# Mutating a nanobody against a DUF2190 domain-containing protein

The target is a DUF2190 domain-containing protein from Methylobacterium.

Target sequence: MATNTAPVQPPAREYRAQVSHTVRRSVSFSDSTFVMPASIPAGALITSTQVLVATAFSAGAALTVGSAPGGNDIVAAADSAVTAAGVKRPDTATLKGPLAADTTLYGTITGGPAAGQAVVVFHYVPNNDA

Starting nanobody, with residues numbered sequentially along the chain: QVQLQESGGGLVQAGESLRLSCAASGGTFSIKIMGWFRQAPGKEREFVASIVLSDGNTYAMDFVKGRFTISRDNSKNTLYLQMNSLKPEDTAVYYCAAQLRYGDLSKEEDYDYWGQGTQVTVSS

Predicted starting complex, target first:
């Protein structure tokens, strides 16, 4: 079969295959725990982790995120920096995956703050071979 | 509409064990989180433990860790609370509750449906 000598029509692009997905949740000082609203599917690659602090949390507050309730293996308290407004990118921004199983992310807000508002955001690319 | 029915309460001696059950019916496929709360006489209702149904992960207050275990039987839509090493201060009405959304695991105001409660009395 000679495939390298004739002009080839441009291939049709599969435009849906490369979609980045977002899991996000608004949280406030009144929350003590939170659950991200969707699981990240097995096989996915987590490409970014962000905490968007709109209103600084009271002094002494921290935010954690883990793969189990009360855990901090995704965002450690020391990395959250939620007592100052702005976009935080905790060191858990290192590419994660492929995930072994569908994974729900669980958060806590510690320190009993009297003020604070943030959005927790994860971006991921699913394992979509189609 | 979701309905919850607790059972398994009763009178036990300090140091003994008891297992509470909560049967869920009606609209149960919508339930995301189930939990146990308790209310001692003259006190506010307080969170005990919860379980996230999608992955079976649990969350519990420190005062019950090591003594109480929350679990579920997926085939029967039944939530359990195994209570070991019971103390008189565990005396309370225990309530089963459910959320149809991913709210706070420990805040009673985030739970949408509640059972009628089952009395647990621990004597010394």
């Amino acid at each position: 079969m000679a495939t390298n000598t004739a002009p080839v029509q441009p291939p049709a692009r599969e435009y849906r295959a490369q979609v980045s997905h977002t899991v996000r949740r608004s949280v406030s000082f009144s929350d003590s725990t939170f659950v991200m609203p969707a699981s990240i599917p097995a096989g996915a690659l987590i490409t970014s982790t962000q905490v968007l602090v709109a209103t600084a949390f009271s002094a002494g507050a921290a935010l954690t995120v883990g793969s189990a309730p009360g855990g901090n293996d995704i965002v450690a308290a020391a990395d959250s920096a939620v007592t100052a407004a702005g976009v935080k990118r905790p060191d858990t921004a290192t590419l994660k995956g492929p995930l072994a199983a569908d994974t729900t992310l669980y958060g806590t807000i510690t320190g009993g703050p009297a003020a604070g508002q943030a959005v927790v955001v994860f971006h991921y690319v699913p394992n979509n071979d189609a | 509409q979701v309905q919850l029915q607790e059972s398994g309460g009763g009178l036990v001696q300090a140091g003994e064990s008891l297992r509470l059950s909560c049967a869920a019916s009606g609209g149960t496929f919508s339930i995301k989180i189930m939990g146990w709360f308790r209310q001692a006489p003259g006190k506010e209702r307080e969170f005990v433990a919860s379980i996230v149904l999608s992955d079976g992960n649990t969350y519990a207050m420190d005062f019950v860790k090591g003594r109480f275990t929350i679990s579920r039987d997926n085939s029967k839509n039944t939530l359990y609370l195994q209570m070991n090493s019971l103390k008189p201060e565990d005396t309370a009405v225990y309530y089963c509750a459910a959320q149809l959304r991913y709210g706070d695991l420990s805040k009673e105001e985030d739970y949408d449906y509640w059972g009628q409660g089952t009395q647990v009395t621990v004597s010394s």

Every structure and binding outcome here is a model's prediction, and none is a laboratory measurement.

## Tyr59Trp + Leu105Lys

We begin with Tyr59Trp in the nanobody's CDR2 and Leu105Lys in CDR3. The model finds this mutant far less likely to bind than the starting design.

Originally, Tyr59 rests against target Thr33 and Pro69, while Leu105 lies on target Val35 and Pro69 and hydrogen-bonds to Thr33 through its backbone. The mutant cannot be placed reliably. A larger ring may crowd this patch, and lysine's charge may suit it poorly, but we cannot separate the two.

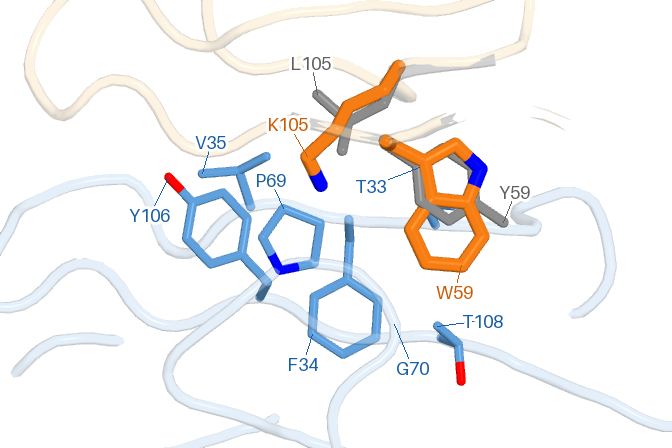
Tyr59Trp + Leu105Lys laid onto the earlier pose near target Thr33, Val35 and Pro69, with old side chains gray, new ones orange and target residues blue. Here and below, any dashes link polar atoms that lie close in one sampled model; only those that persist from model to model count as bonds in the text.

## Asp55Ser

With Asp55Ser, in CDR2, predicted binding becomes much less likely. The aspartate hydrogen-bonds to Tyr106, on a target strand, and without it the model settles on no convincing pose. Serine can hydrogen-bond too, but it is shorter and uncharged, so it may be a poor substitute for the carboxylate.

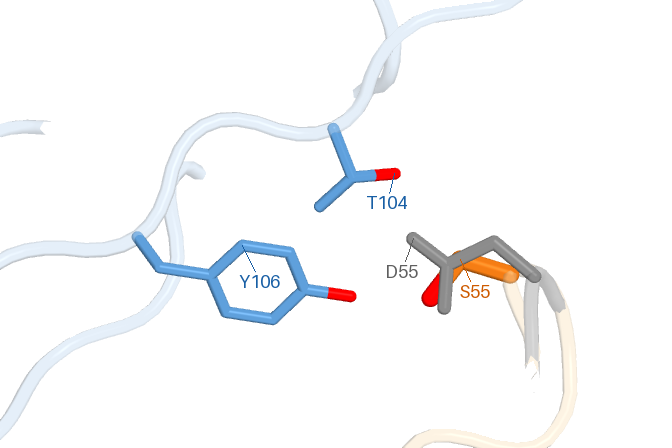
Asp55Ser overlaid on the earlier pose, beside target Thr104 and Tyr106.

## Gly103His + Asp104Tyr

Next come Gly103His + Asp104Tyr, both in CDR3. By the model, this mutant is less likely to bind than the start.

Gly103 only grazes target Arg25 and Val35, whereas His103 forms a backbone-to-backbone hydrogen bond with Val35. Asp104 sits near the like charge of target Asp31, but hydrogen-bonds to the side chains and backbones of target Ser32 and Thr33. Tyrosine gives those up to lie against target Asp31 and Phe34, bonding to Asp31 and the Ser26 backbone. Perhaps the lost network outweighs the gains.

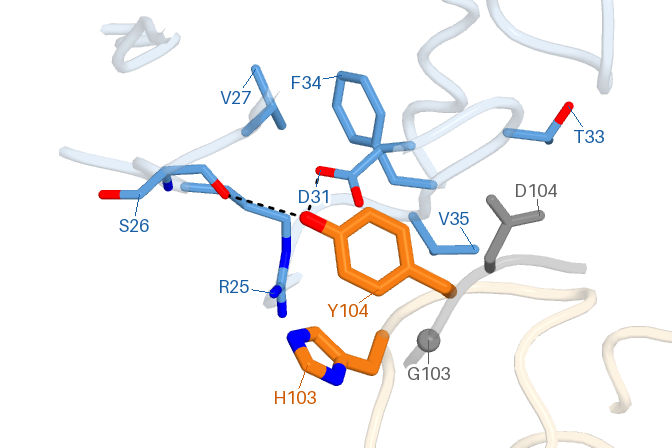
Gly103His + Asp104Tyr among target Arg25, Ser26, Asp31, Thr33, Phe34 and Val35.

## Leu105Ile

Leu105Ile sharply lowers the predicted chance of binding. Leucine's contacts with target Thr33, Val35 and Pro69 give way to an uncertain pose. Isoleucine is just as large and greasy, but branches closer to the backbone, which suggests that shape matters here.

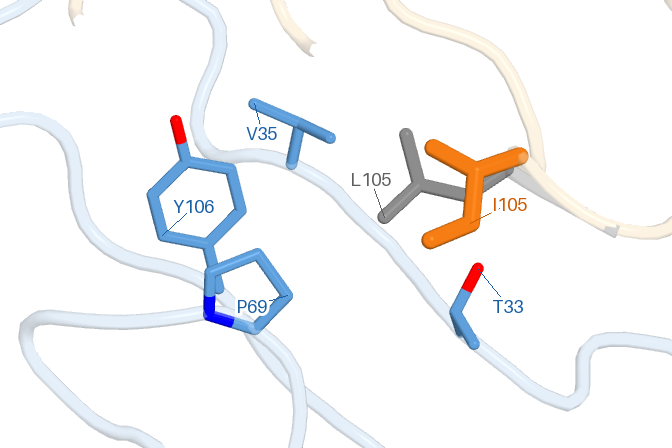
Leu105Ile superimposed on the earlier pose, with target Thr33, Val35, Pro69 and Tyr106.

## Thr58Val + Tyr59Asn

The CDR2 pair Thr58Val + Tyr59Asn is also far less likely to bind, by the model. Thr58 only brushes target Pro69, while Tyr59 covers both Pro69 and Thr33. We get no dependable pose for the mutant. Losing the ring is a plausible cause, since asparagine offers little nonpolar surface, though valine may contribute.

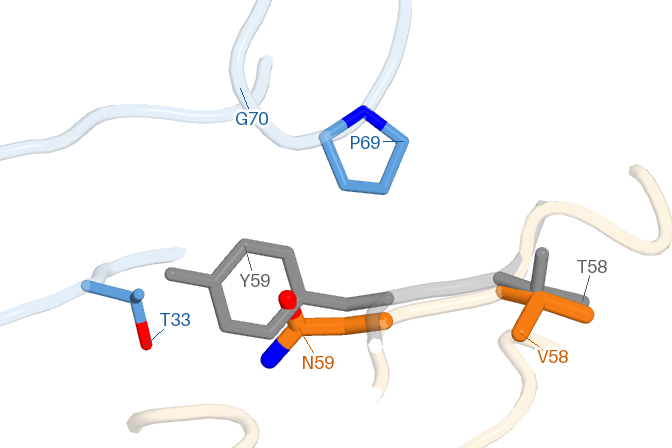
Thr58Val + Tyr59Asn near target Thr33, Pro69 and Gly70.

## Asp55Gly + Tyr59Phe

For Asp55Gly + Tyr59Phe, the model judges binding much less likely and cannot dock the nanobody with confidence. Glycine removes the side chain that bonds to target Tyr106. Phenylalanine keeps the ring that meets target Thr33 and Pro69, but drops its hydroxyl. Given the serine result, losing Asp55 could be enough, so we learn little about that hydroxyl.

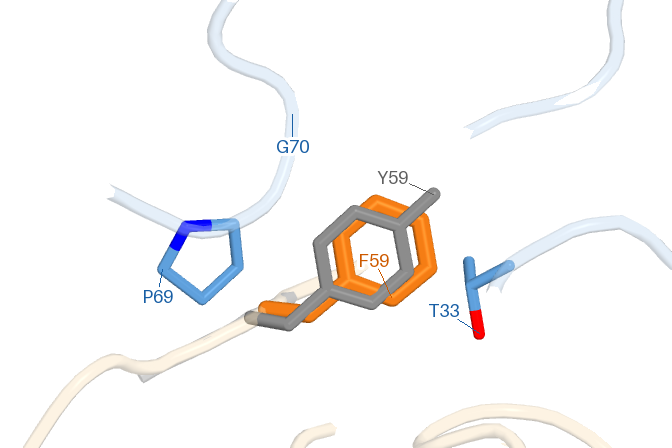
Tyr59Phe laid onto the earlier pose, next to target Thr33, Pro69 and Gly70.

## Gly103Trp

Gly103Trp leaves the nanobody far less likely to bind in the prediction. Glycine sits at the fringe of target Arg25 and Val35, and with tryptophan no trustworthy pose emerges. The big indole may not fit, or the loop may lose a conformation it needs.

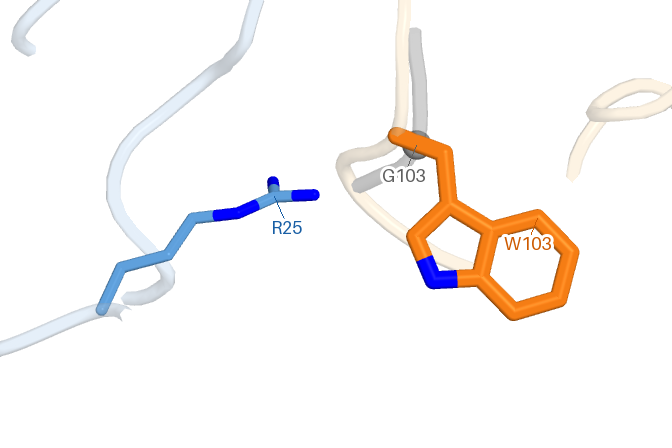
Gly103Trp beside target Arg25.

## Gly103Val + Leu105Asn

Combining Gly103Val and Leu105Asn again makes binding much less likely, by the model. We lose any clear placement, including leucine's contact with target Val35 and Pro69. A polar amide seems ill suited to those nonpolar partners, and valine may restrict the loop near target Arg25. The running best is still the starting design.

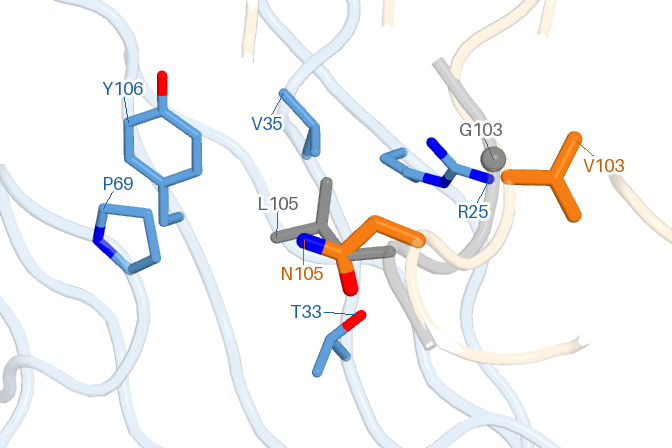
Gly103Val + Leu105Asn overlaid on the earlier pose, with target Arg25, Thr33, Val35, Pro69 and Tyr106.

## Ser54Arg

Ser54Arg, in CDR2, is more likely to bind, by the model, and becomes the running best.

Serine has no lasting contact with the target. Arginine reaches the target's loops, hydrogen-bonding to Thr104 and to the backbones of Met36 and Pro37, and lying against Ala38, Ser39 and Thr104. Its length and several hydrogen-bond donors probably let it use a surface that serine cannot reach.

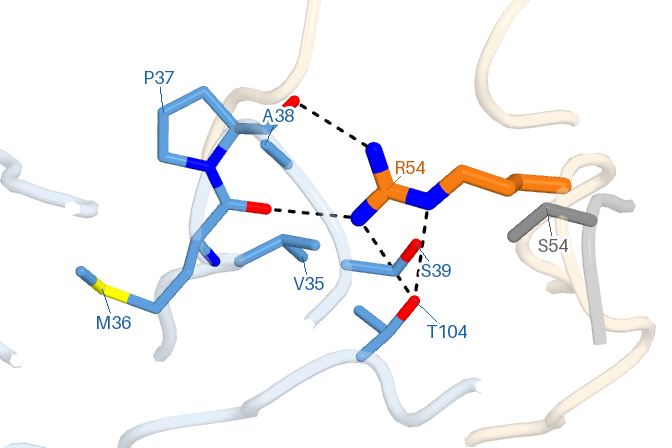
Ser54Arg with target Met36, Pro37, Ala38, Ser39 and Thr104.

## Thr58Phe + Lys107Tyr

On that background, Thr58Phe + Lys107Tyr brings a steep fall in the predicted likelihood of binding. Phe58 hardly meets target Pro69, just like threonine. In CDR3, Lys107 hydrogen-bonds to the backbone of target Ser30, whereas tyrosine merely leans on target Ser32. The missing bond may matter, though neither mutation is tested alone.

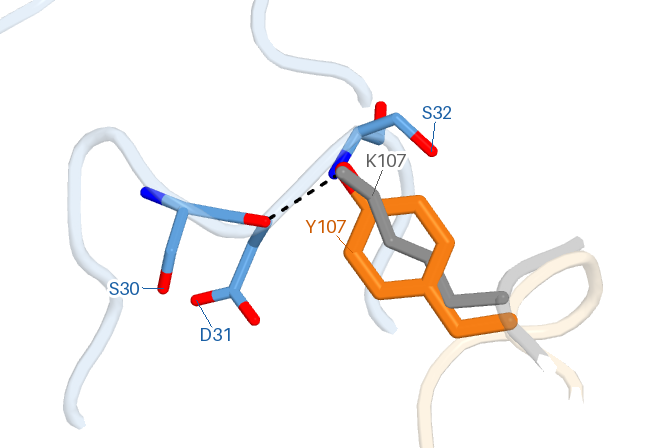
Lys107Tyr beside target Ser30, Asp31 and Ser32.

## Asp104Asn

Asp104Asn is far less likely to bind than the running best, according to the model. The amide removes the like-charge pairing with target Asp31 and keeps the contacts with target Thr33, but both hydrogen bonds to target Ser32 disappear. Relieving the repulsion is apparently not enough by itself.

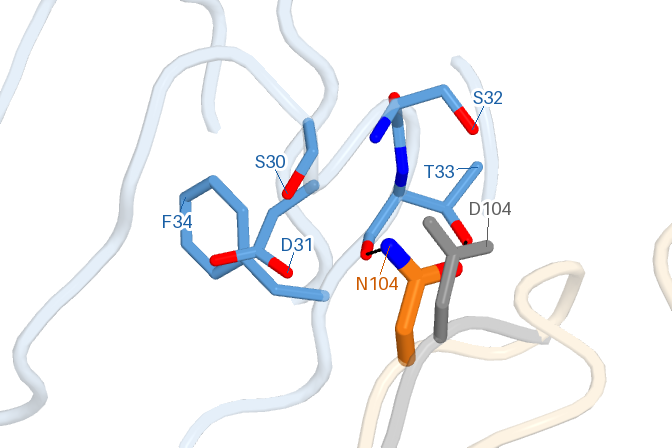
Asp104Asn against the target stretch from Ser30 to Phe34.

## Asp104Asn + Ser106Asn

Now take Asp104Asn together with Ser106Asn. The model rates this mutant more likely to bind than the running best, and we carry both mutations forward.

This time Asn104 hydrogen-bonds to target Asp31 and the Ser32 backbone, and nestles against Asp31, Thr33 and Phe34. Asn106 keeps serine's bond to target Ser32 and adds one to the Thr33 backbone. Nearby, the nanobody's Gly103 and Leu105 pair backbone to backbone with target Val35 and Thr33, respectively, and its Tyr59 gains a bond to Thr33.

Comparison with the previous mutant shows that Ser106Asn makes the difference when Asn104 is present, perhaps by seating CDR3 along the target strand. Its effect alone is unknown.

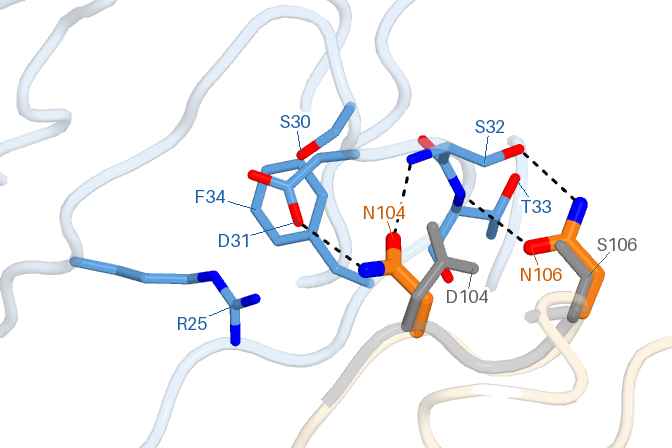
Asp104Asn + Ser106Asn with target Arg25 and Ser30 through Phe34.

## Gly103Val + Asn106Leu

Binding is predicted to be much less likely with Gly103Val + Asn106Leu. Val103 preserves the backbone bond to target Val35. Leu106 touches target Thr33 but cannot make asparagine's bonds to Ser32 and Thr33. Contacts shift elsewhere too, with the nanobody's Asn57 and Tyr59 losing bonds to target Tyr106 and Thr33. A polar side chain at 106 looks useful, although valine may share the blame.

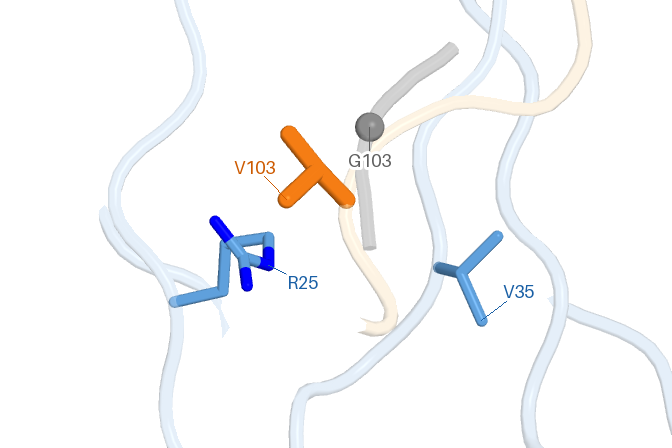
Gly103Val near target Arg25 and Val35.

## Arg54Gly + Arg101Glu

Arg54Gly + Arg101Glu is about as likely to bind as the running best, by the model, so we keep neither mutation. Glycine gives up arginine's contacts with target Ala38 and Thr104. Position 101, in CDR3, has no persistent target contact as either residue. The contacts do not explain this tie: Arg54 may matter less now, or Glu101 may offset its loss.

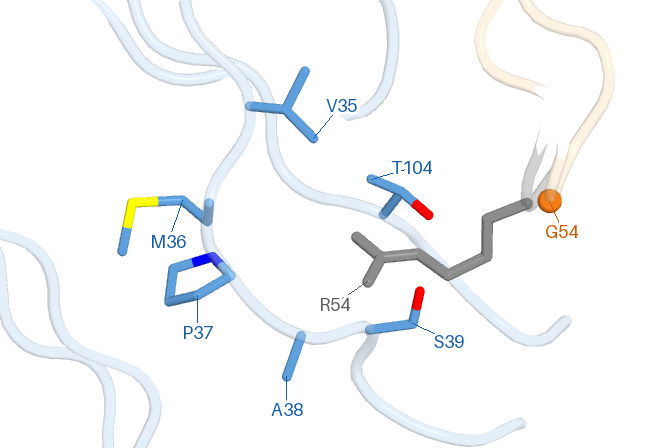
Arg54Gly opposite target Met36, Pro37, Ala38, Ser39 and Thr104.

## Tyr59Lys + Lys107His

The model makes Tyr59Lys + Lys107His far less likely to bind. Tyr59 bonds to target Thr33 and covers Pro69, while Lys107 bonds to the backbone of target Ser30 and rests on Ser32. The mutant has no well-defined pose. Lysine lacks tyrosine's flat face and histidine lacks lysine's reach, so either could be responsible.

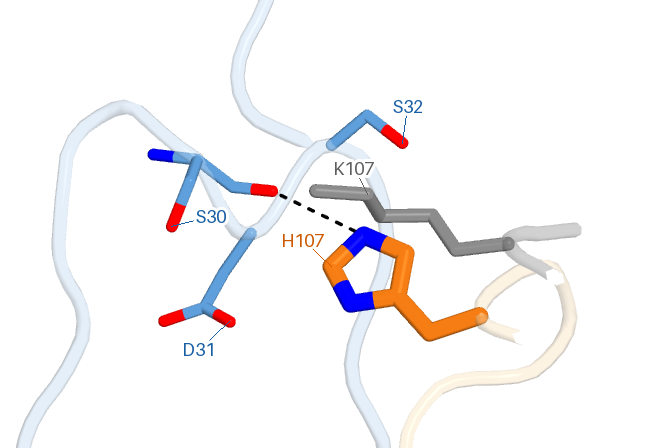
Lys107His near target Ser30, Asp31 and Ser32.

## Arg101Glu + Gly103Asn

Arg101Glu + Gly103Asn raises the predicted likelihood of binding, and this mutant takes over as the running best.

Asn103 retains glycine's backbone bond with target Val35 and adds a hydrogen bond to target Arg25, whose guanidinium is a natural donor for an amide oxygen. Glu101, like the arginine before it, stays out of steady contact. The new bond is an appealing explanation, but the charge reversal could also act at a distance.

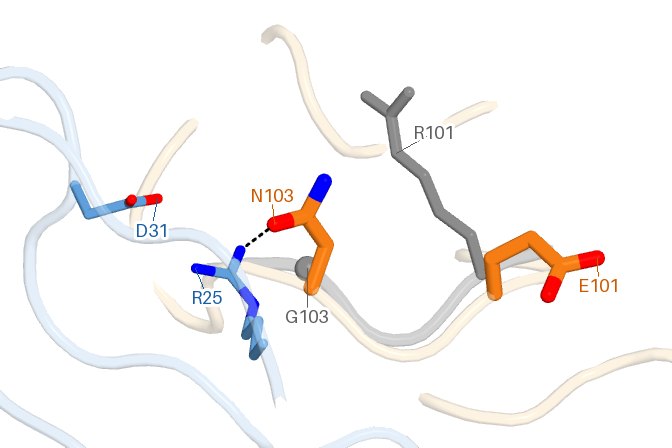
Arg101Glu + Gly103Asn with target Arg25 and Asp31.

## Thr58Pro + Asn104Tyr

With Thr58Pro + Asn104Tyr, the nanobody is far less likely to bind, by the model. Position 58 still only skims target Pro69. Tyr104 trades asparagine's bonds to target Asp31 and Ser32 for one to the Ser28 backbone, and lies against Ser32 and Phe34.

Its neighbors loosen as well: Leu105 leaves target Pro69, and Asn106 and Lys107 lose their bonds to target Ser32 and Ser30. The ring may displace CDR3, though proline could also distort CDR2.

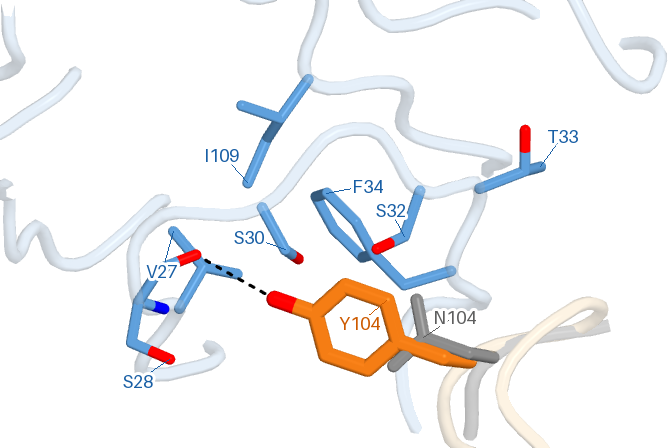
Asn104Tyr among target Ser28, Ser30, Ser32, Thr33 and Phe34.

## Ser54Arg + Arg101Glu + Gly103Asn + Asp104Asn + Ser106Asn

These five mutations give the best design overall. The model finds it far more likely to bind than the start and is confident of its interface.

Final sequence: QVQLQESGGGLVQAGESLRLSCAASGGTFSIKIMGWFRQAPGKEREFVASIVLRDGNTYAMDFVKGRFTISRDNSKNTLYLQMNSLKPEDTAVYYCAAQLEYNNLNKEEDYDYWGQGTQVTVSS

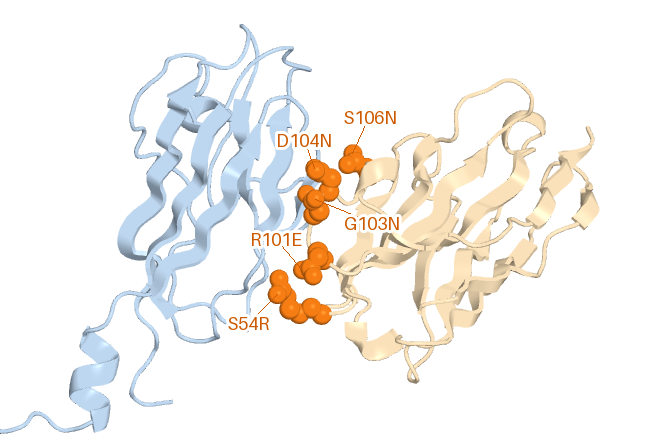
The whole final complex, with the target pale blue, the nanobody pale orange and the side chains that differ from the start as orange spheres.

So what does this target want? In CDR3, the predictions favor a backbone that pairs with target Thr33 and Val35, lined with compact polar side chains. Asn103 meets target Arg25, Asn104 meets Asp31 and Ser32, and Asn106 meets Ser32 and Thr33. Asn104 is favored together with Asn106, but not with serine there. Leu105 and Tyr102 supply nonpolar contact around target Val35, and Lys107 reaches the backbone of target Ser30.

In CDR2, the predictions favor keeping Asp55 as a hydrogen-bond partner for target Tyr106, which Val52 and Asn57 also touch, and the Tyr59 ring over target Thr33 and Pro69. A long donor such as Arg54 can reach target Met36 and Thr104, although its benefit may depend on the other mutations.

The predictions argue against shortening Asp55, putting tryptophan at 103 or replacing Leu105, even with isoleucine. Tyrosine at 104, valine at 103, leucine at 106 and substitutions at 58, 59 or 107 also fare poorly, but each appears only alongside another mutation, so those warnings are less certain.